Designing a small binder for IscR

The target is IscR, a bacterial transcriptional regulator of the helix-turn-helix family. The site combines helical surface with short strands and a glycine-rich loop, and the binder is a 73-residue miniprotein.

Target sequence: MARLIHMSEAASLALHGALLLASPEGRRWTVRELAKEVAASEAHFYKVIQRLAHQGLVRSIRGPGGGVELTRPPETISFLEIYEAVEGPLSPAGCLLGRPSCPVPGCCFDGLLEAASAQIEDYLAHTTLGEYWRRSEGQGGGPGGPGTAEPG

Starting binder: GSEIERELAEMKAFAEEDKEDLRELYEETGSLEKAMDIFAEELKAFGIDFDELLENPEGRRRVLEILSDVLNQ

Predicted structure:
């Protein structure tokens, strides 16, 4: 069955891990420390880090203890790049029946799926790790501080 | 002791998550022991160090058994 958008645990871990790596404090992180912060098993989180490394978004730090770092300035790395490193290319919403063409004339969703998908893609493509932190500091808090969005 | 068992369980968890890449390493090297050493070095590069376990001859043998079992799933 086709989905509006897939946001796996791996994509969530990748985004949160990348945001920790992009923190203005600039501390060194190991995979074990990051996995602990995002409450994931080390083995599962390591695989997420490998996917990011394969796409050139992170690299290991040589030397005692090792570590992980971003390969580019945080202001140049979009949320979309992080998402696609673990999920593959973001797919636009299609027919939920998963068919090449709909068996009825028109679509019962009347363009809603396309509009919602476009909004999500636009946000991910235009939000960088650096912009996120600058925005959060201007509001007096990190991710998840007081905001307009509420859990529904 | 129980420290070795904990490390073996951790190594198994990493191998299970990375099974497909581990299989490719095995096929490319032709040696499970070489694949294990490369795998351990990749983990170490990201701060996951199993050197003490793998310097122990019993630990090394048991890790090879774990990797063989994982690849036969």

All structures here are computed, and every verdict on binding is drawn from those models, with nothing measured. Each candidate carries one or more binder mutations and is compared with the parent, the best design up to that point.

1. Is the p.Glu42Ile candidate predicted to hold the target more tightly? Seemingly not; its grip loosens sharply. The binder's Glu42, in its second helix, only grazes target Tyr46 and Gln50, yet isoleucine leaves no reliable bound model. Such light contact does not explain the loss, though a greasy, branched side chain may suit this polar edge poorly.

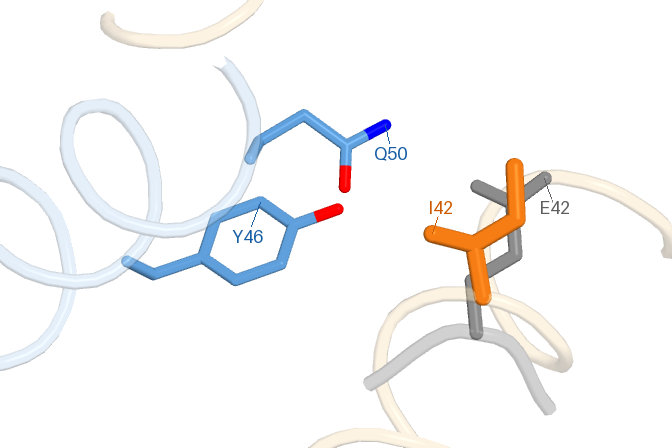
The p.Glu42Ile mutation beside target Tyr46 and Gln50, with the old side chain gray, the new one orange and target residues blue. Throughout, dashed lines are the polar contacts of just the one model drawn; a bond that most other predictions lack is treated as absent in the text.

2. With p.Glu10Arg + p.Phe14Leu + p.Leu43Phe, is predicted binding tightened or loosened? Loosened, by the look of it. In the first helix, Glu10 forms a salt bridge with target Arg32; arginine puts a like charge there and pairs with target Glu42 instead. Leu14 keeps phenylalanine's contacts with target Ala43 and Tyr46 but misses target Glu42, which binder Ile48 now touches. Position 43 meets target Tyr46 either way. Charge repulsion and thinner packing are both plausible costs.

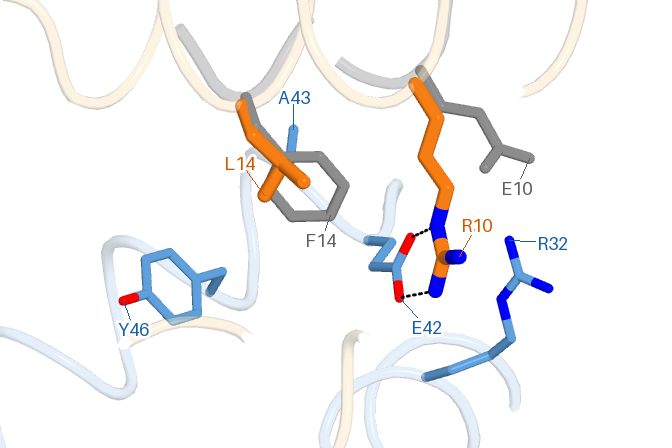
The p.Glu10Arg and p.Phe14Leu mutations with target Arg32, Glu42, Ala43 and Tyr46.

3. Is p.Asp18Phe expected to enhance or reduce affinity? To reduce it. Binder Asp18, in the first helix, pairs with target Lys47, whereas phenylalanine lies against target Tyr46, Lys47 and Gln50. Binder Glu17 gains a backbone hydrogen bond to that lysine, and binder Asp21 loses its salt bridge to it. Despite the added contact, the ring may be too bulky or nonpolar for these surroundings.

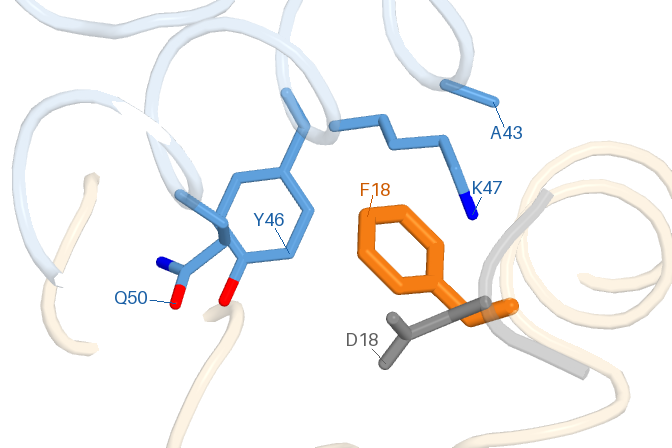
The p.Asp18Phe mutation with target Ala43, Tyr46, Lys47 and Gln50.

4. Given p.Ala13Val + p.Glu17Leu + p.Ile48Trp, would the modelled binder hold on more firmly? No, far less firmly. In the parent, Ala13 skims target Ala43, Glu17 rests on target Ala43 and His44, and the loop residue Ile48 sits against target Val31 and Tyr46. The candidate has no dependable pose. Tryptophan could crowd the loop, but its effect cannot be separated from the others.

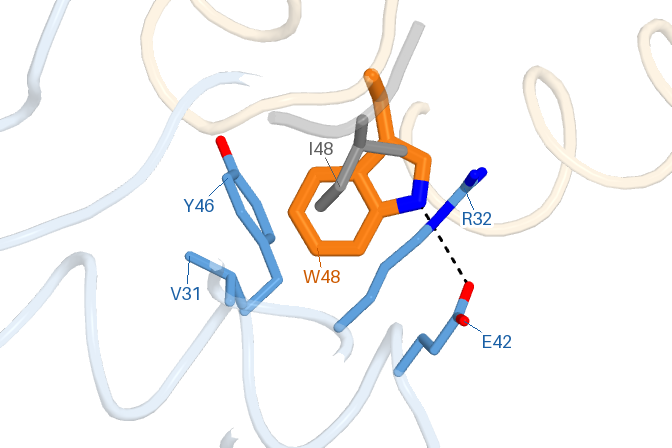
The p.Ile48Trp mutation with target Val31, Arg32, Glu42 and Tyr46.

5. Does p.Glu17Tyr give a tighter predicted grip? Seemingly not; the grip loosens. Tyrosine keeps the binder's contacts with target Ala43 and His44 and also reaches Lys47. The contacts alone do not account for the decline, though an acid may be the better neighbor for histidine and lysine.

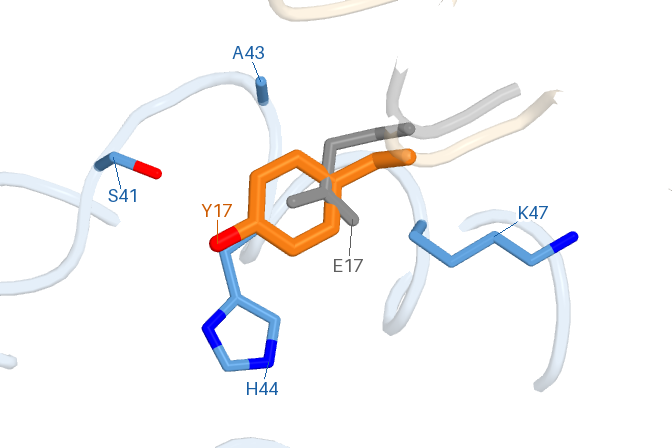
The p.Glu17Tyr mutation with target Ser41, Ala43, His44 and Lys47.

6. Does p.Ile48Val tighten or loosen modelled binding? It appears to tighten it. Valine, one carbon smaller, stays against target Val31 and trades contact with target Tyr46 for Arg32. The shorter side chain may let the binder's loop settle more comfortably. This candidate becomes the parent.

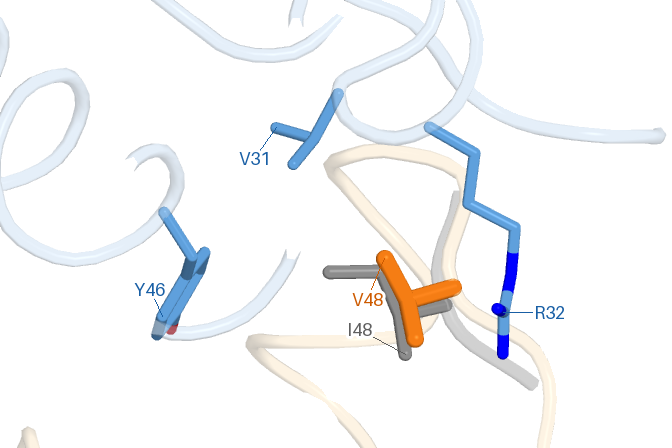
The p.Ile48Val mutation with target Val31, Arg32 and Tyr46.

7. Should p.Lys44His + p.Phe46Thr + p.Gly47Thr raise or lower expected affinity? Lower it, and greatly. The parent's Phe46 nestles among target Val31, Tyr46, Ile49, Arg59, Ser60 and Val68, and its backbone hydrogen-bonds to that of Val31. Binder Lys44 and Gly47 brush the target's glycine-rich loop. No convincing complex emerges after the changes. Threonine probably cannot fill the ring's largely hydrophobic pocket, although any of the three mutations could contribute.

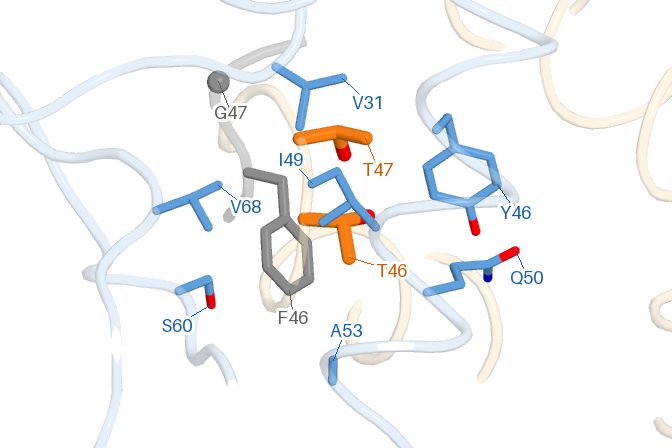
The p.Phe46Thr and p.Gly47Thr mutations with target Val31, Tyr46, Ile49, Ser60 and Val68.

8. Would p.Glu42Lys + p.Ala45Glu + p.Phe46Ile make the predicted hold firmer? No, much weaker. These second-helix mutations reverse a charge near target Tyr46 and Gln50, add an acid where binder Ala45 bonds backbone to backbone with target Gly67, and remove the pocket ring. The resulting pose is too uncertain to read, so blame cannot be assigned.

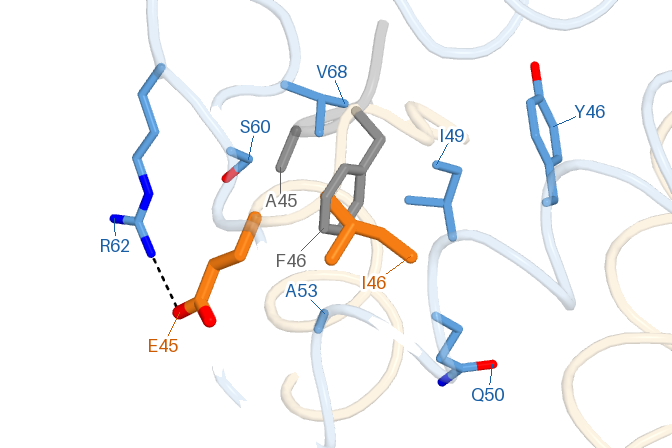
The p.Ala45Glu and p.Phe46Ile mutations with target Tyr46, Ile49, Ser60, Arg62 and Val68.

9. Is the p.Glu10Leu + p.Glu17Ile + p.Glu42Asp candidate modelled as gripping more tightly? Seemingly not; it grips far more loosely and has no trustworthy pose. Leucine cannot reproduce the salt bridge to target Arg32, isoleucine removes the acid beside target His44, and aspartate shortens a side chain that barely meets the target. Losing two polar partners may matter, but neither is tested alone here.

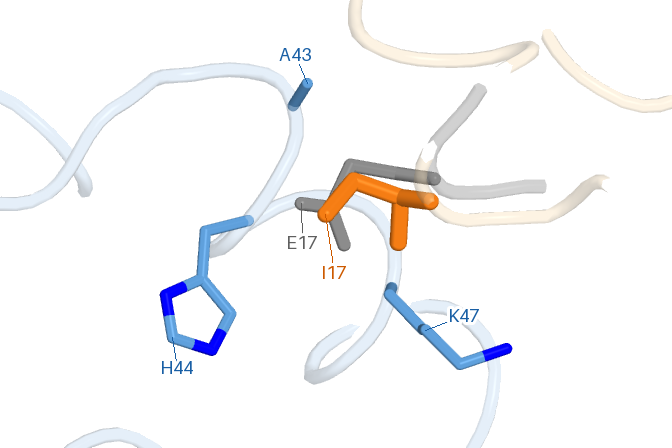
The p.Glu17Ile mutation with target Ala43, His44 and Lys47.

10. With p.Phe14Val, is computed binding tightened or loosened? Greatly loosened, by the look of it. The binder's Phe14 spreads across target Glu42, Ala43 and Tyr46, and with valine no bound arrangement is predicted with confidence. Valine covers much less surface and favors helices less, so the first helix probably loses an anchor.

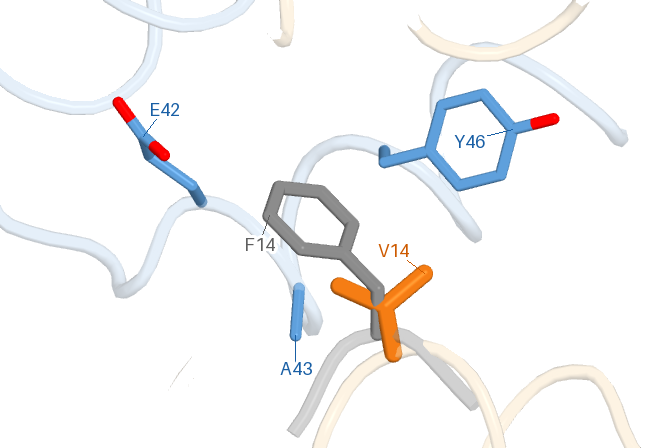
The p.Phe14Val mutation with target Glu42, Ala43 and Tyr46.

11. Is p.Ala45Val expected to be affinity-enhancing or affinity-reducing? Strongly reducing. Where alanine makes a backbone hydrogen bond with target Gly67, valine just grazes Gly67 and Ser60. Binder Phe46 loses its bond to target Val31 and its contact with Arg59, and binder Glu10 parts from target Arg32. Branching right beside the backbone may keep the chains from approaching closely.

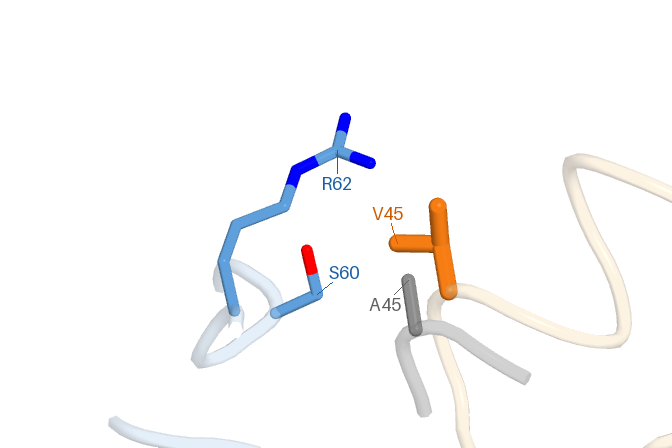
The p.Ala45Val mutation with target Ser60 and Arg62.

12. Given p.Asp18Asn, would the binder be predicted to hold on more firmly? Yes, more firmly. Asparagine gives up the salt bridge to target Lys47 and rests against that lysine and target Tyr46; binder Asp21 loses its own bridge to Lys47 too. Phenylalanine at position 18 also breaks both bridges, so the difference may lie in asparagine being small and polar. This candidate is the new parent.

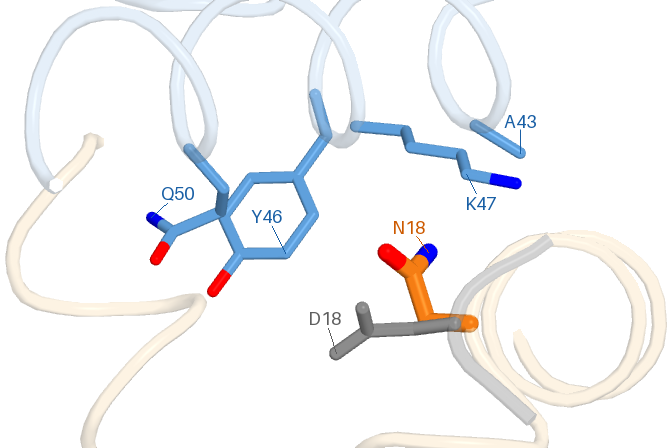
The p.Asp18Asn mutation with target Ala43, Tyr46, Lys47 and Gln50.

13. Does p.Glu42Asn + p.Lys44Gly + p.Ala45Arg tighten the modelled grip? Seemingly not; it stays similar. Binder Asn42 gains hydrogen bonds to target Tyr46 and Gln50, Gly44 skims target Gly65 and Gly66 as lysine does, and Arg45 retains the backbone bond to target Gly67. That arginine fits suggests valine's trouble is shape more than size. The parent is kept.

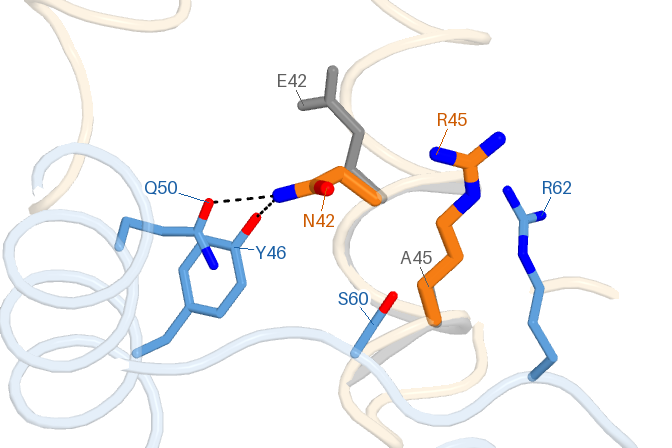
The p.Glu42Asn and p.Ala45Arg mutations with target Tyr46, Gln50, Ser60 and Arg62.

14. With p.Met36Ala + p.Ile38Glu + p.Glu42Asn, is predicted binding tightened or loosened? Tightened, it seems. Positions 36 and 38 of the second helix have no stable target contact before or after, and Asn42 only brushes target Tyr46, like the glutamate it replaces. The contacts leave the gain unexplained; it may arise within the binder's own fold. All three mutations pass into the parent.

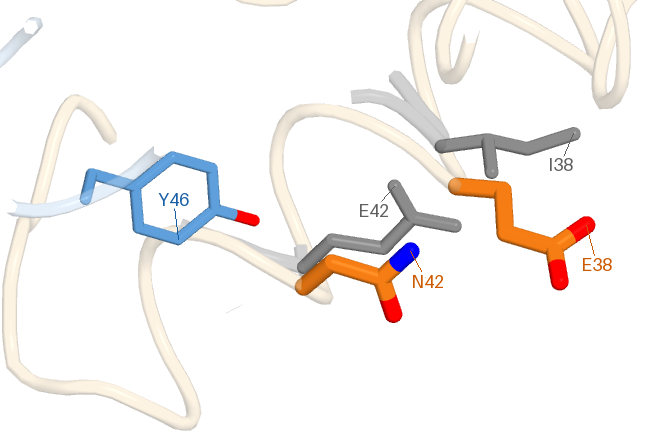
The p.Ile38Glu and p.Glu42Asn mutations with target Tyr46.

15. Is p.Phe14Leu + p.Asp21Tyr + p.Phe46Tyr expected to enhance or reduce affinity? To reduce it sharply. The binder adopts a different pose. Leu14 moves to target Arg62, and Tyr21 lies on target Pro64 and Gly65, giving up aspartate's hydrogen bond to target His54. The binder's new Tyr46 leaves target Ile49 and Val68 and hydrogen-bonds to target Glu42. Its hydroxyl may be unwelcome in the pocket, but all three mutations could drive the shift.

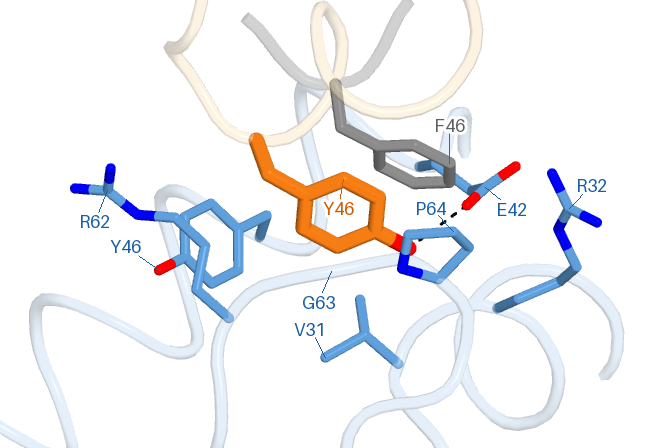
The p.Phe46Tyr mutation, with the old binder laid onto the new pose, beside target Val31, Glu42, Tyr46, Arg62 and Pro64.

16. Would p.Phe46Leu give a firmer computed hold? No, a far weaker one. Leucine keeps target Tyr46 and Ile49 and picks up Gln50 and Ala53, but loses Val31, Arg59, Ser60 and Val68. The backbone bonds to target Val31 and Gly67 vanish, while others form to target Tyr46 and Ser60. Binder Asn18 and Val48 also lose contacts. Hydrophobicity alone seems insufficient; the flat ring probably sets the position of this whole segment.

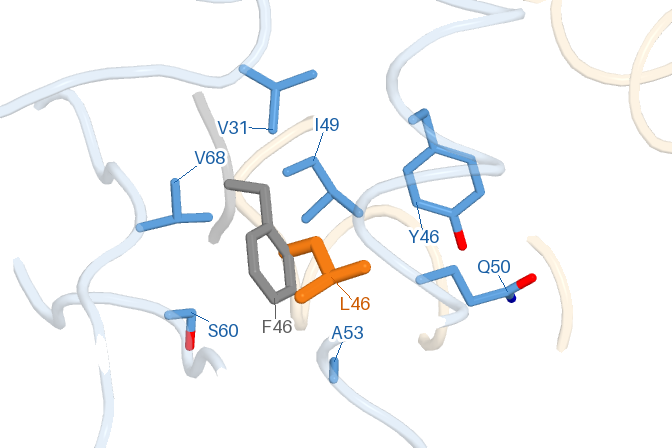
The p.Phe46Leu mutation with target Val31, Tyr46, Ile49, Gln50, Ala53, Ser60 and Val68.

17. Is the p.Gly47Ala candidate predicted to hold the target more tightly? Seemingly not; its grip loosens greatly. The binder's loop glycine lightly touches target Thr30, Arg32 and Gly65 through Gly67, whereas alanine keeps no steady contact. Both neighboring backbone bonds disappear, as does binder Glu10's salt bridge to target Arg32. The turn may need a backbone shape or a close approach that glycine allows.

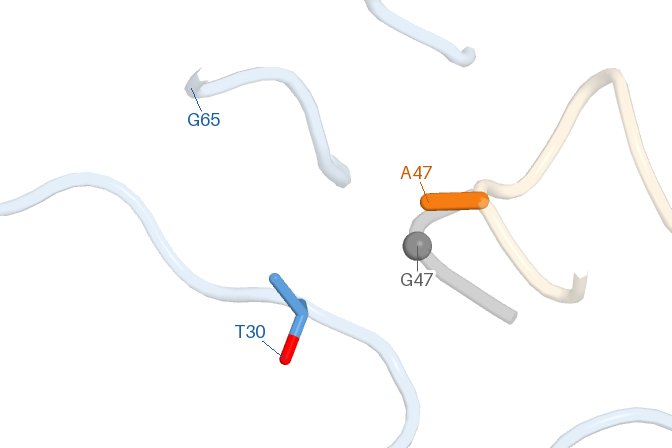
The p.Gly47Ala mutation with target Thr30 and Gly65.

Candidate 14 is the best design overall. It carries p.Asp18Asn + p.Met36Ala + p.Ile38Glu + p.Glu42Asn + p.Ile48Val, has a confidently modelled interface and is predicted to bind far better than the starting binder.

Final binder: GSEIERELAEMKAFAEENKEDLRELYEETGSLEKAADEFAENLKAFGVDFDELLENPEGRRRVLEILSDVLNQ

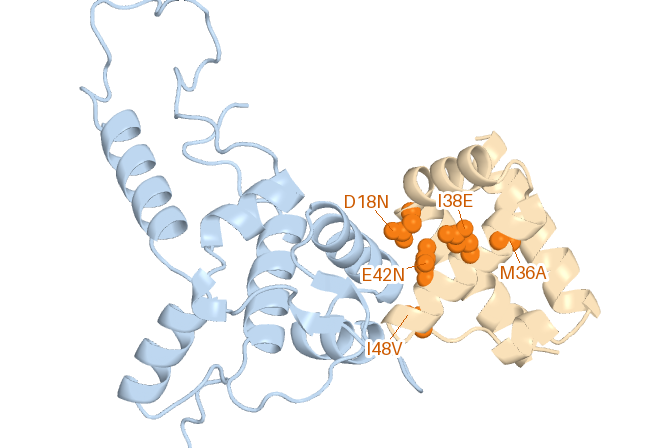
The whole final complex, with the target pale blue, the binder pale orange and side chains that differ from the start as orange spheres.

What does this target want from a binder? The predictions favor two phenylalanines: binder Phe46 in the pocket lined by target Val31, Tyr46, Ile49 and Val68, and binder Phe14 across target Glu42, Ala43 and Tyr46. Around Phe46 they favor alanine at 45, glycine at 47 and valine at 48, preserving the backbone bonds to target Gly67 and Val31, while binder Leu43 rests on target Tyr46.

The edges appear to prefer polar side chains. The best model has binder Glu10 facing target Arg32, Glu17 facing His44, Asn18 facing Lys47 and Asp21 facing His54, with asparagine at binder position 42. The predictions argue against shrinking either phenylalanine, placing aromatic rings at 17 or 18, using isoleucine at 42 or valine at 45, or adding even a methyl group at 47.